Designing a minibinder against a putative pre-16S rRNA nuclease

This site on a bacterial putative pre-16S rRNA nuclease poses a problem of mixed chemistry. Its helices and loops present methionines, leucines and isoleucines alongside lysines and arginines. A binder has to cover the nonpolar surface without leaving charged or polar groups buried and unpaired.

Target sequence: MPLTKGRKYPKLGDMKGRILAVDYGERRVGLALSDPLGITAQGLETVEVNSLKEAISTIKRLLVEHDVKEVVVGHPRNMDGTEGEAAVRVSRFAHTLERETGLRVKLWDERLTSVAALRAMHEMDVKIKGRKGKLDSIAATMILQSYLNFIRRDRGG

Starting binder sequence: ESIEEKKIKINEKGIKFFKKVRKLFKKKGREEAFNLLKKEFDFASKEIKKIGNPFLEDHLFSLLYLFYEVLKDLPPQ

Predicted starting complex, target first:
């Protein structure tokens, strides 16, 4: 059942900022955006990039377009908890973005999300039909939904 | 065992299970693969509910979402 309908509905411009999730890769950047209430994640179209600089520039445009107040980036640690080359690359991206925007950029451990399973499927050369970058968009969605579920359930603590 | 360790183990079991789903898909097609997926999810959901931890329930649902999206779009082969 939905929550009570007696609450005054906020005007469109009163909704506070969204959270953007990023599945950062060297050639493709998977993206997802929270709804204005921060409850659900929705995948955005994956962006192709040729450099870190291009990725940062693209993300900065999206931050303004969607009034994003926080960014969460998937953190691809090795299963033993150590950082490999992918994790180092992601950390560099996150640091650069935080420095250039002043926004909070949170690294979110992919081992604690279903994205770890998606990564394993990719290593098995599983490919799907559809638009390019669909798996990257799915990954970003999973990162964001995991983060949203965590902060809502842990808010009382 | 921590919730984090349980999530990691669930991922590992899920990956092994998906290999079975993919193999069945190649042998008998998408509908049979979906039937296997649904059956295993129903079983796993009941087992996770016995633990009663909502973070684990959320995690299992996320895996179902992933496996469904991938299986939906697997090319014939």
């Amino acid at each position: 059942m939905p929550l009570t309908k007696g609450r005054k509905y906020p005007k469109l411009g009163d909704m506070k900022g969204r959270i953007l999730a990023v599945d950062y890769g060297e050639r493709r950047v998977g993206l997802a955006l929270s709804d204005p209430l921060g409850i659900t994640a929705q995948g955005l179209e994956t962006v192709e990039v040729n450099s870190l600089k291009e990725a940062i520039s693209t993300i900065k445009r999206l931050l303004v377009e969607h009034d994003v107040k926080e960014v969460v980036v998937g953190h691809p640690r090795n299963m033993d908890g150590t950082e490999g080359e992918a994790a180092v690359r992601v950390s560099r991206f996150a640091h650069t973005l935080e420095r250039e925007t002043g926004l909070r950029v949170k690294l979110w451990d992919e081992r604690l999300t279903s994205v770890a399973a998606l990564r394993a499927m990719h290593e098995m050369d599983v490919k799907i039909k559809g638009r390019k970058g669909k798996l990257d968009s799915i990954a970003a969605t999973m990162i964001l939904q995991s983060y949203l579920n965590f902060i809502r359930r842990d808010r009382g603590g | 065992e921590s919730i984090e360790e349980k999530k990691i183990k669930i991922n590992e079991k899920g990956i092994k299970f998906f290999k079975k789903v993919r193999k069945l898909f190649k042998k008998k097609g998408r509908e049979e693969a979906f039937n296997l997926l649904k059956k295993e999810f129903d079983f796993a959901s009941k087992e996770i509910k016995k633990i009663g931890n909502p973070f684990l329930e959320d995690h299992l649902f996320s895996l179902l979402y992933l496996f469904y999206e991938v299986l939906k779009d697997l090319p014939p082969q």

The binder has 77 residues and meets the target mainly through helices 1 and 3. Each mutant is made from, and compared with, the parent sequence, meaning the best design up to that point. All structures and binding changes here are computed, not experimentally observed.

Mutant 1. How does combining S62E, L74K and P75D affect the binder relative to the parent sequence? Prediction: It probably underperforms by a wide margin, and the parent stays. In the parent, S62 on helix 3 hydrogen-bonds to target S114. In the loop beyond, L74 grazes target V126, K127 and I128, while P75 rests against target K129. The mutant has no reliable modelled placement. Adding three charges at the interface may be costly, but no single substitution can be blamed.

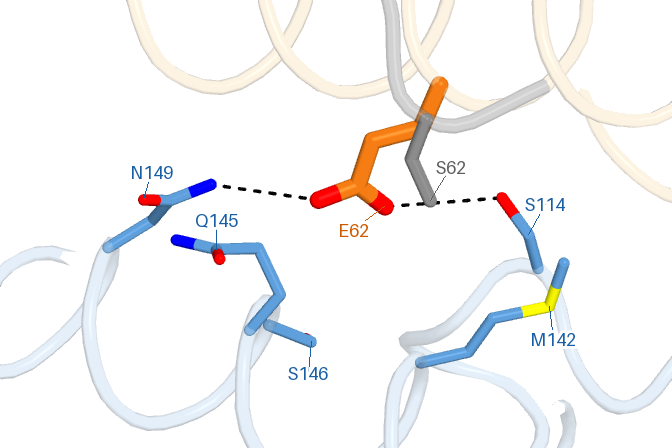
S62E near target S114, Q145 and N149, with the old side chain in gray, the new one in orange and target residues in blue. Dashes in these pictures mark polar contacts in a single prediction; some don't hold up in repeat predictions, and the text doesn't count them.

Mutant 2. Would dropping the mutant with E4M, L63E and L66A mean missing a better binder? Prediction: No, binding is expected to decline sharply, so it is dropped. In the parent, E4 on helix 1 touches target L112. On helix 3, L63 meets target S114, and L66 lies against target A117, L118, M121 and M142. The mutant cannot be positioned with confidence. Shrinking one leucine and charging another plausibly undermines the nonpolar center, although these effects are not separated.

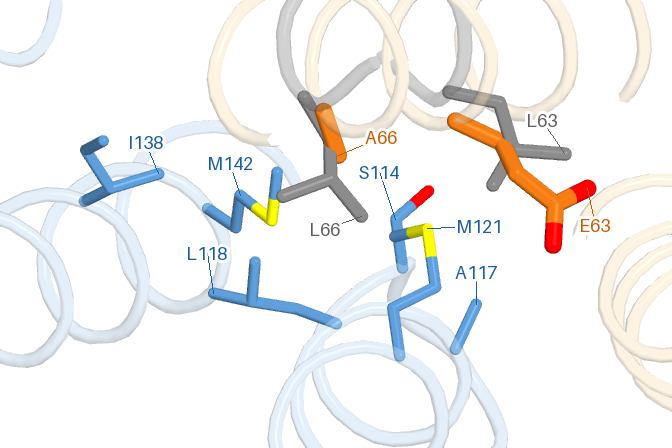
L66A and L63E with target S114, A117, L118, M121 and M142.

Mutant 3. Is the combination of N11S, L66M and L74N expected to enhance or reduce affinity? Prediction: It is expected to be strongly reducing, and is discarded. N11 on helix 1 normally hydrogen-bonds to the backbone of target R111 and T113. Serine may be too short to do so, while the other substitutions make position 66 more flexible and position 74 polar. With no trustworthy model of the complex, these remain possible explanations only.

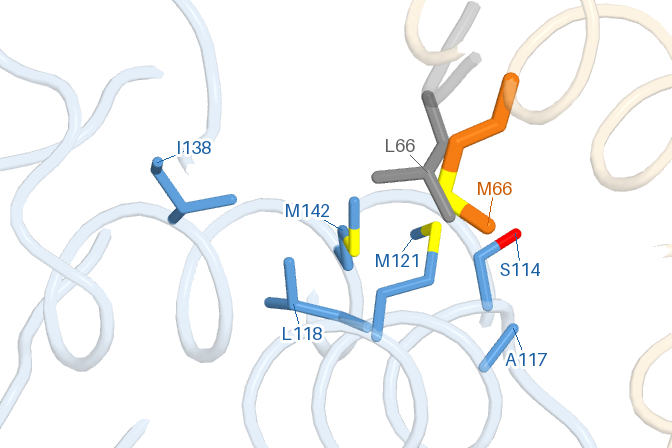
L66M with target A117, L118, M121 and M142.

Mutant 4. Are E4A, F18I and F55A together positive, negative or null for affinity? Prediction: Strongly negative, most likely, leaving the parent unchanged. Besides trimming the side chain that meets target L112, the mutant loses two aromatic rings: F18 on helix 1, against target M121, and F55 on helix 3, against target F150 and R153. No dependable binding arrangement emerges. Lost nonpolar coverage is a reasonable inference, but it cannot be assigned to one position.

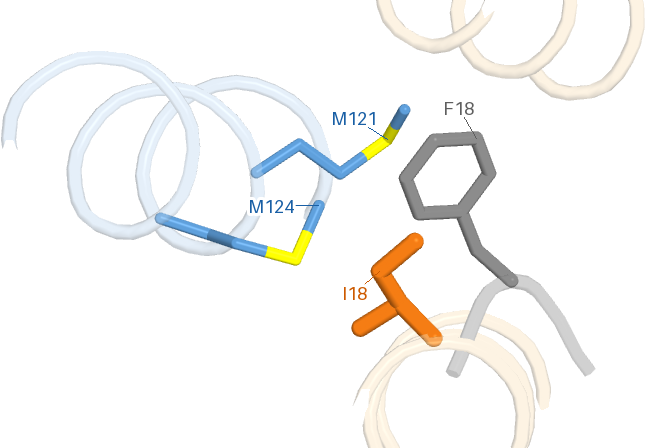
F18I beside target M121 and M124.

Mutant 5. How does L74M compare with the parent sequence? Prediction: It probably outperforms the parent, and is carried forward. Leucine at this loop position only brushes target V126, K127 and I128, whereas methionine settles against V126. Its longer, unbranched side chain presumably reaches the valine more easily while keeping the contact nonpolar.

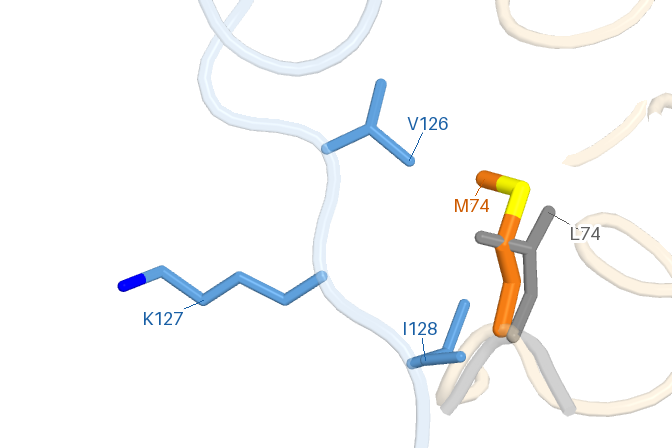
L74M beside target V126, K127 and I128.

Mutant 6. Would leaving out E69K mean missing a better binder? Prediction: Yes, it is expected to bind better, and it joins the parent sequence. E69 on helix 3 forms a salt bridge with target K134 in the starting model, but in the current parent it hardly reaches K134 or I138. K69 makes firm contact with target I138. Charge pairing does not explain the gain, so the likelier benefit is lysine's long hydrocarbon stem lying against the isoleucine.

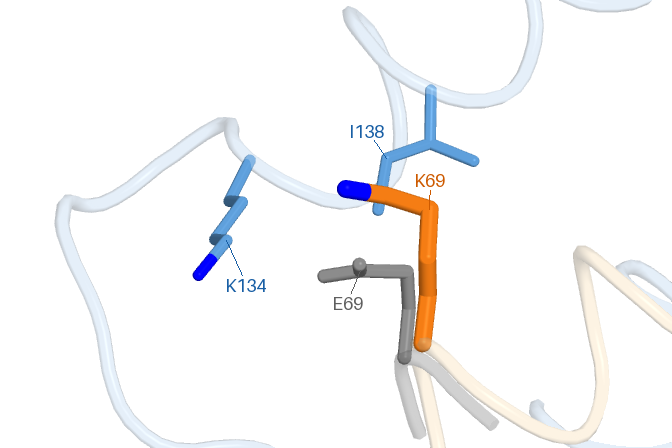
E69K beside target K134 and I138.

Mutant 7. Should F55E raise or lower affinity? Prediction: It is expected to lower it, so F55 stays. The phenylalanine ring lies against target F150 and R153. Glutamate loses F150 and makes only glancing contact with R153. An acid near an arginine may look attractive, but no salt bridge appears, and the position seems better served by a broad nonpolar surface.

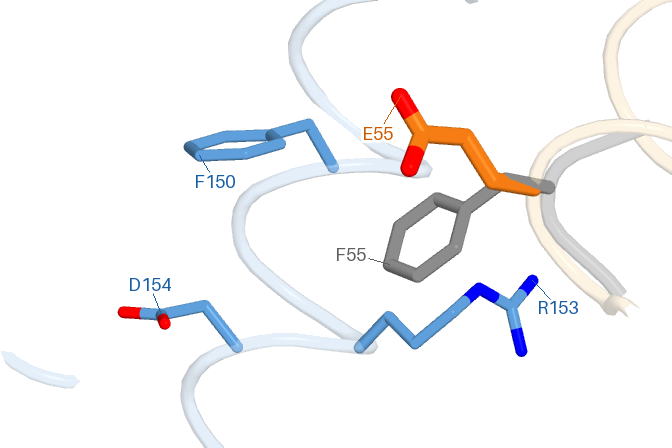
F55E near target F150, R153 and D154.

Mutant 8. Does the pair S62D and P75I rate as positive, negative or null for affinity? Prediction: Positive, most likely, and both are carried forward. Position 62 exchanges its hydrogen bond to target S114 for one to target N149. P75, which touches target K127 in this parent, gives way to an isoleucine that lies along K127, I128 and K129 and forms a backbone-to-backbone hydrogen bond with K127. Unlike proline, isoleucine has a backbone NH to donate, which may help. Binder V70 loses contact with target I128. Either substitution, or both, could account for the net gain.

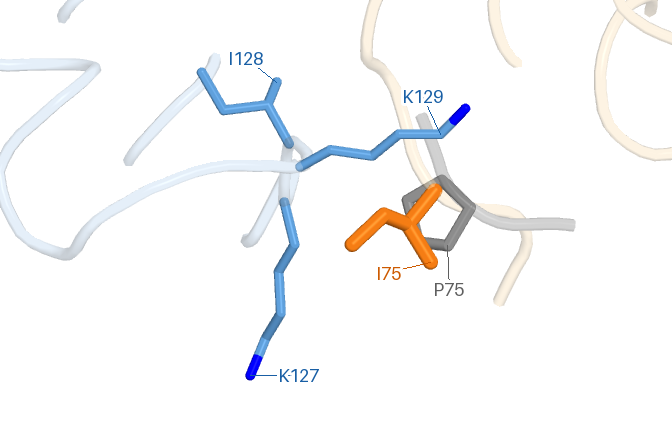
P75I alongside target K127, I128 and K129.

Mutant 9. What does I8L do to this binder relative to the parent sequence? Prediction: It probably matches the parent, which is retained. I8 on helix 1 touches target L112. Leucine keeps that contact and adds target R111, but binder K7 loses its own contact with L112. The changes may roughly cancel, suggesting that either nonpolar side chain serves here.

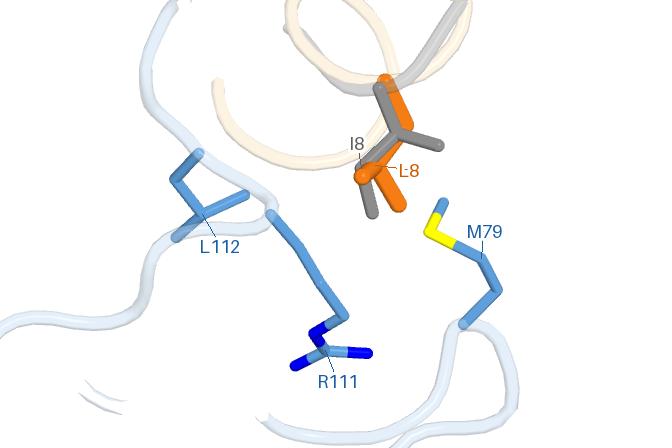
I8L near target M79, R111 and L112.

Mutant 10. Would setting A33G aside mean passing over a better binder? Prediction: No, binding is expected to fall steeply, and A33 stays. This position is on helix 2, and neither alanine nor glycine makes lasting contact with the target, so the interface contacts do not explain the result. Glycine generally destabilizes helices and may loosen the fold that supports the binding face.

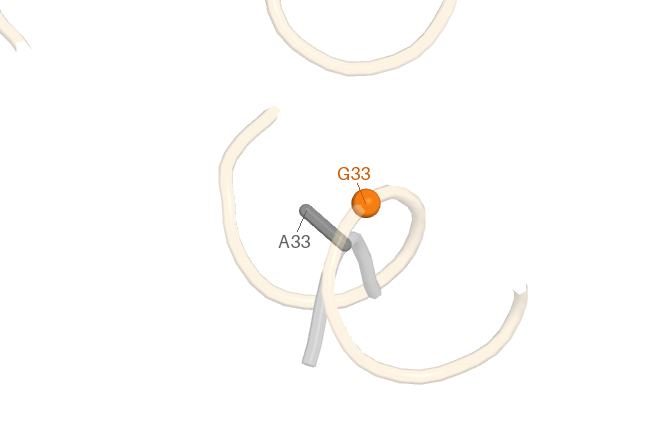
A33G, with no target residue close enough to be drawn.

Mutant 11. Are S2T, L64F and Y65L together expected to be affinity-enhancing or affinity-reducing? Prediction: They are expected to be enhancing, and all three enter the parent sequence. Position 2, near the N-terminus, and position 64, on helix 3, have no persistent target contact before or after. Y65 rests against target M142, which L65 only skims, and binder K69 now contacts M142. The smaller residue may make room for the lysine, or F64 may improve the binder's own packing. The contacts do not establish which substitution helps.

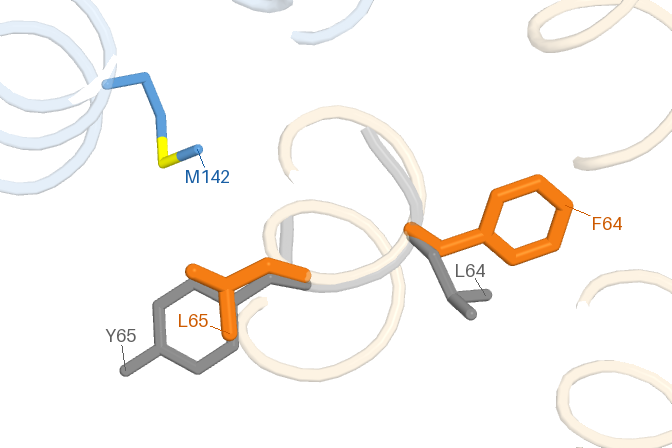
Y65L and L64F with target M142.

Mutant 12. Is H59F positive, negative or null for affinity? Prediction: Strongly negative, most likely, so H59 remains. This helix 3 histidine lies against target T113. Phenylalanine keeps that contact and adds target L112, but binder R22 loses a hydrogen bond to the backbone of target D125. A larger ring with no polar atoms may suit the surroundings of T113 poorly and shift the binder. Added contact alone does not guarantee a predicted gain.

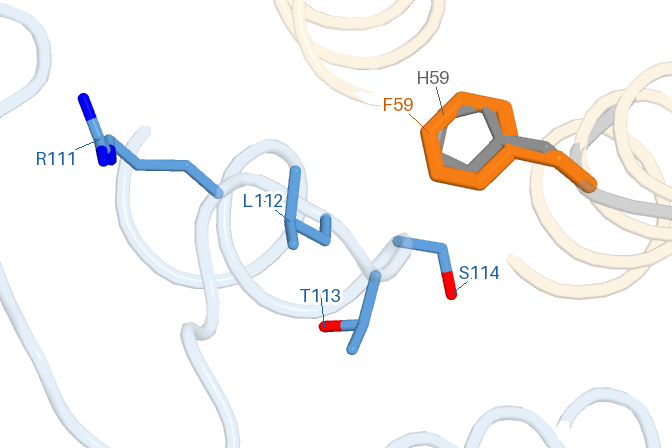
H59F near target R111, L112, T113 and S114.

Mutant 13. How does the binder with L66I and I75F compare with the parent sequence? Prediction: It probably falls far short, and neither substitution is kept. L66 now contacts target S114, A117, L118, M121 and M142, and isoleucine loses A117. F75 preserves the loop contacts of I75, including the backbone hydrogen bond. Elsewhere, binder R22 loses its bond to target D125, and binder K69 leaves target M142. Isoleucine's branching near the backbone may spoil the fit at 66, though F75 could also contribute.

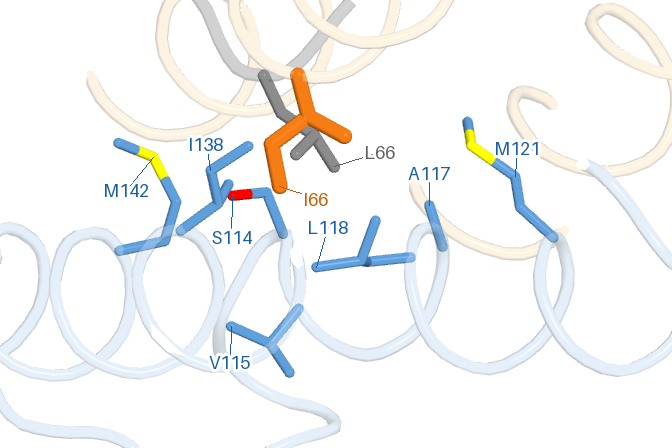
L66I among target S114, V115, A117, L118, M121, I138 and M142.

Mutant 14. Would omitting L66F mean missing a better binder? Prediction: No, a large decline in binding is expected, so L66 stays. Phenylalanine keeps target A117, L118, M121 and M142, and trades S114 for I138. Binder N11 gains contact with target A116, while binder K69 loses M142. Since the new residue is still nonpolar, shape is the likely problem: a rigid ring may crowd a space that leucine fits well.

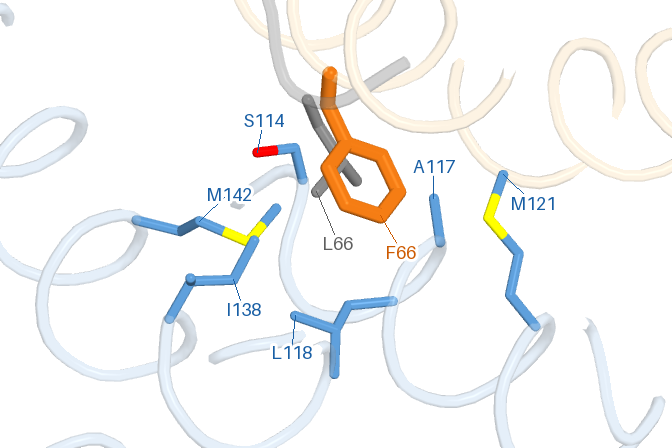
L66F among target S114, A117, L118, M121, I138 and M142.

Mutant 15. Should I8L, D62S and D73S together enhance or reduce affinity? Prediction: They are expected to reduce it greatly, and the parent stands. L8 again adds target R111. D62 touches target Q145 and hydrogen-bonds to N149, whereas serine returns to target S114. At the end of helix 3, S73 keeps the backbone bond to target K129 but replaces the salt bridge to target K134 with a hydrogen bond. Binder R22 also loses target D125 and V126. Because I8L alone is about neutral, the two lost aspartates are the likelier cause, individually or together.

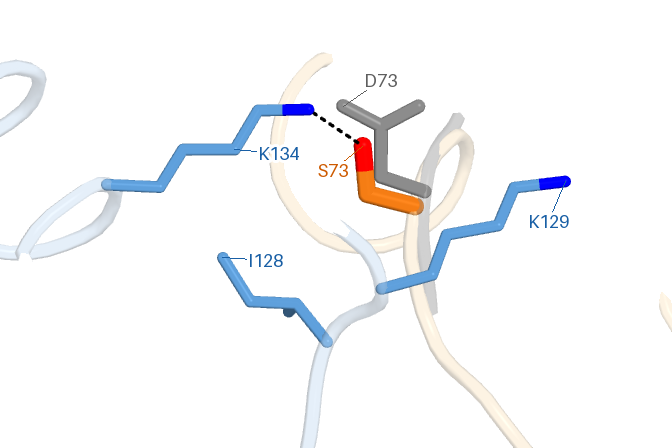
D73S beside target I128, K129 and K134.

Mutant 16. Does D73H rate as positive, negative or null for affinity? Prediction: Negative, most likely, so D73 is retained. Histidine keeps the contact with target I128 and the backbone bond to K129, but touches K134 without forming a salt bridge. Binder R22 again loses target D125 and V126. Both replacements tried at 73 remove the negative charge, which suggests that pairing with K134 helps anchor this end of the binder.

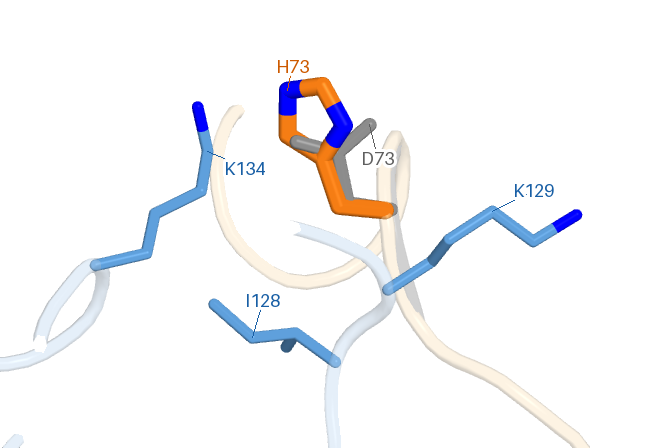
D73H beside target I128, K129 and K134.

The best design overall is mutant 11, which carries S2T, S62D, L64F, Y65L, E69K, L74M and P75I. It is predicted to bind far better than the starting design, with a confidently modelled interface.

Final binder sequence: ETIEEKKIKINEKGIKFFKKVRKLFKKKGREEAFNLLKKEFDFASKEIKKIGNPFLEDHLFDLFLLFYKVLKDMIPQ

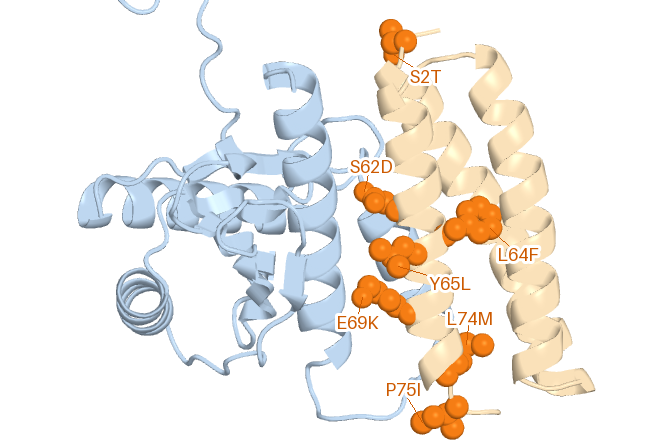
The whole final complex, with the target in pale blue, the binder in pale orange and side chains that differ from the start as orange spheres.

For this target, the predictions favor a closely fitted nonpolar center. Leucine at binder position 66 meets target A117, L118, M121 and M142, with binder F18, F67 and V70 also covering M121. Around this center, they favor an aromatic ring at 55 against target F150 and R153, histidine at 59 beside T113, methionine at 74 against V126, and lysine at 69, whose stem can reach I138 or M142. Position 8 accepts isoleucine or leucine.

Polar groups appear most useful where they have a definite partner, most clearly binder D73 with target K134. Binder D62 with target N149 and binder I75 along the K127 loop are favored as a pair. The final model also has binder N11 and R22 bonding to the target backbone and binder D58 pairing with target R153, although no mutant isolates their value.

The predictions argue against phenylalanine at 59 or 66, glutamate at 55, losing the negative charge at 73, and glycine at 33, even though that position lies away from the interface.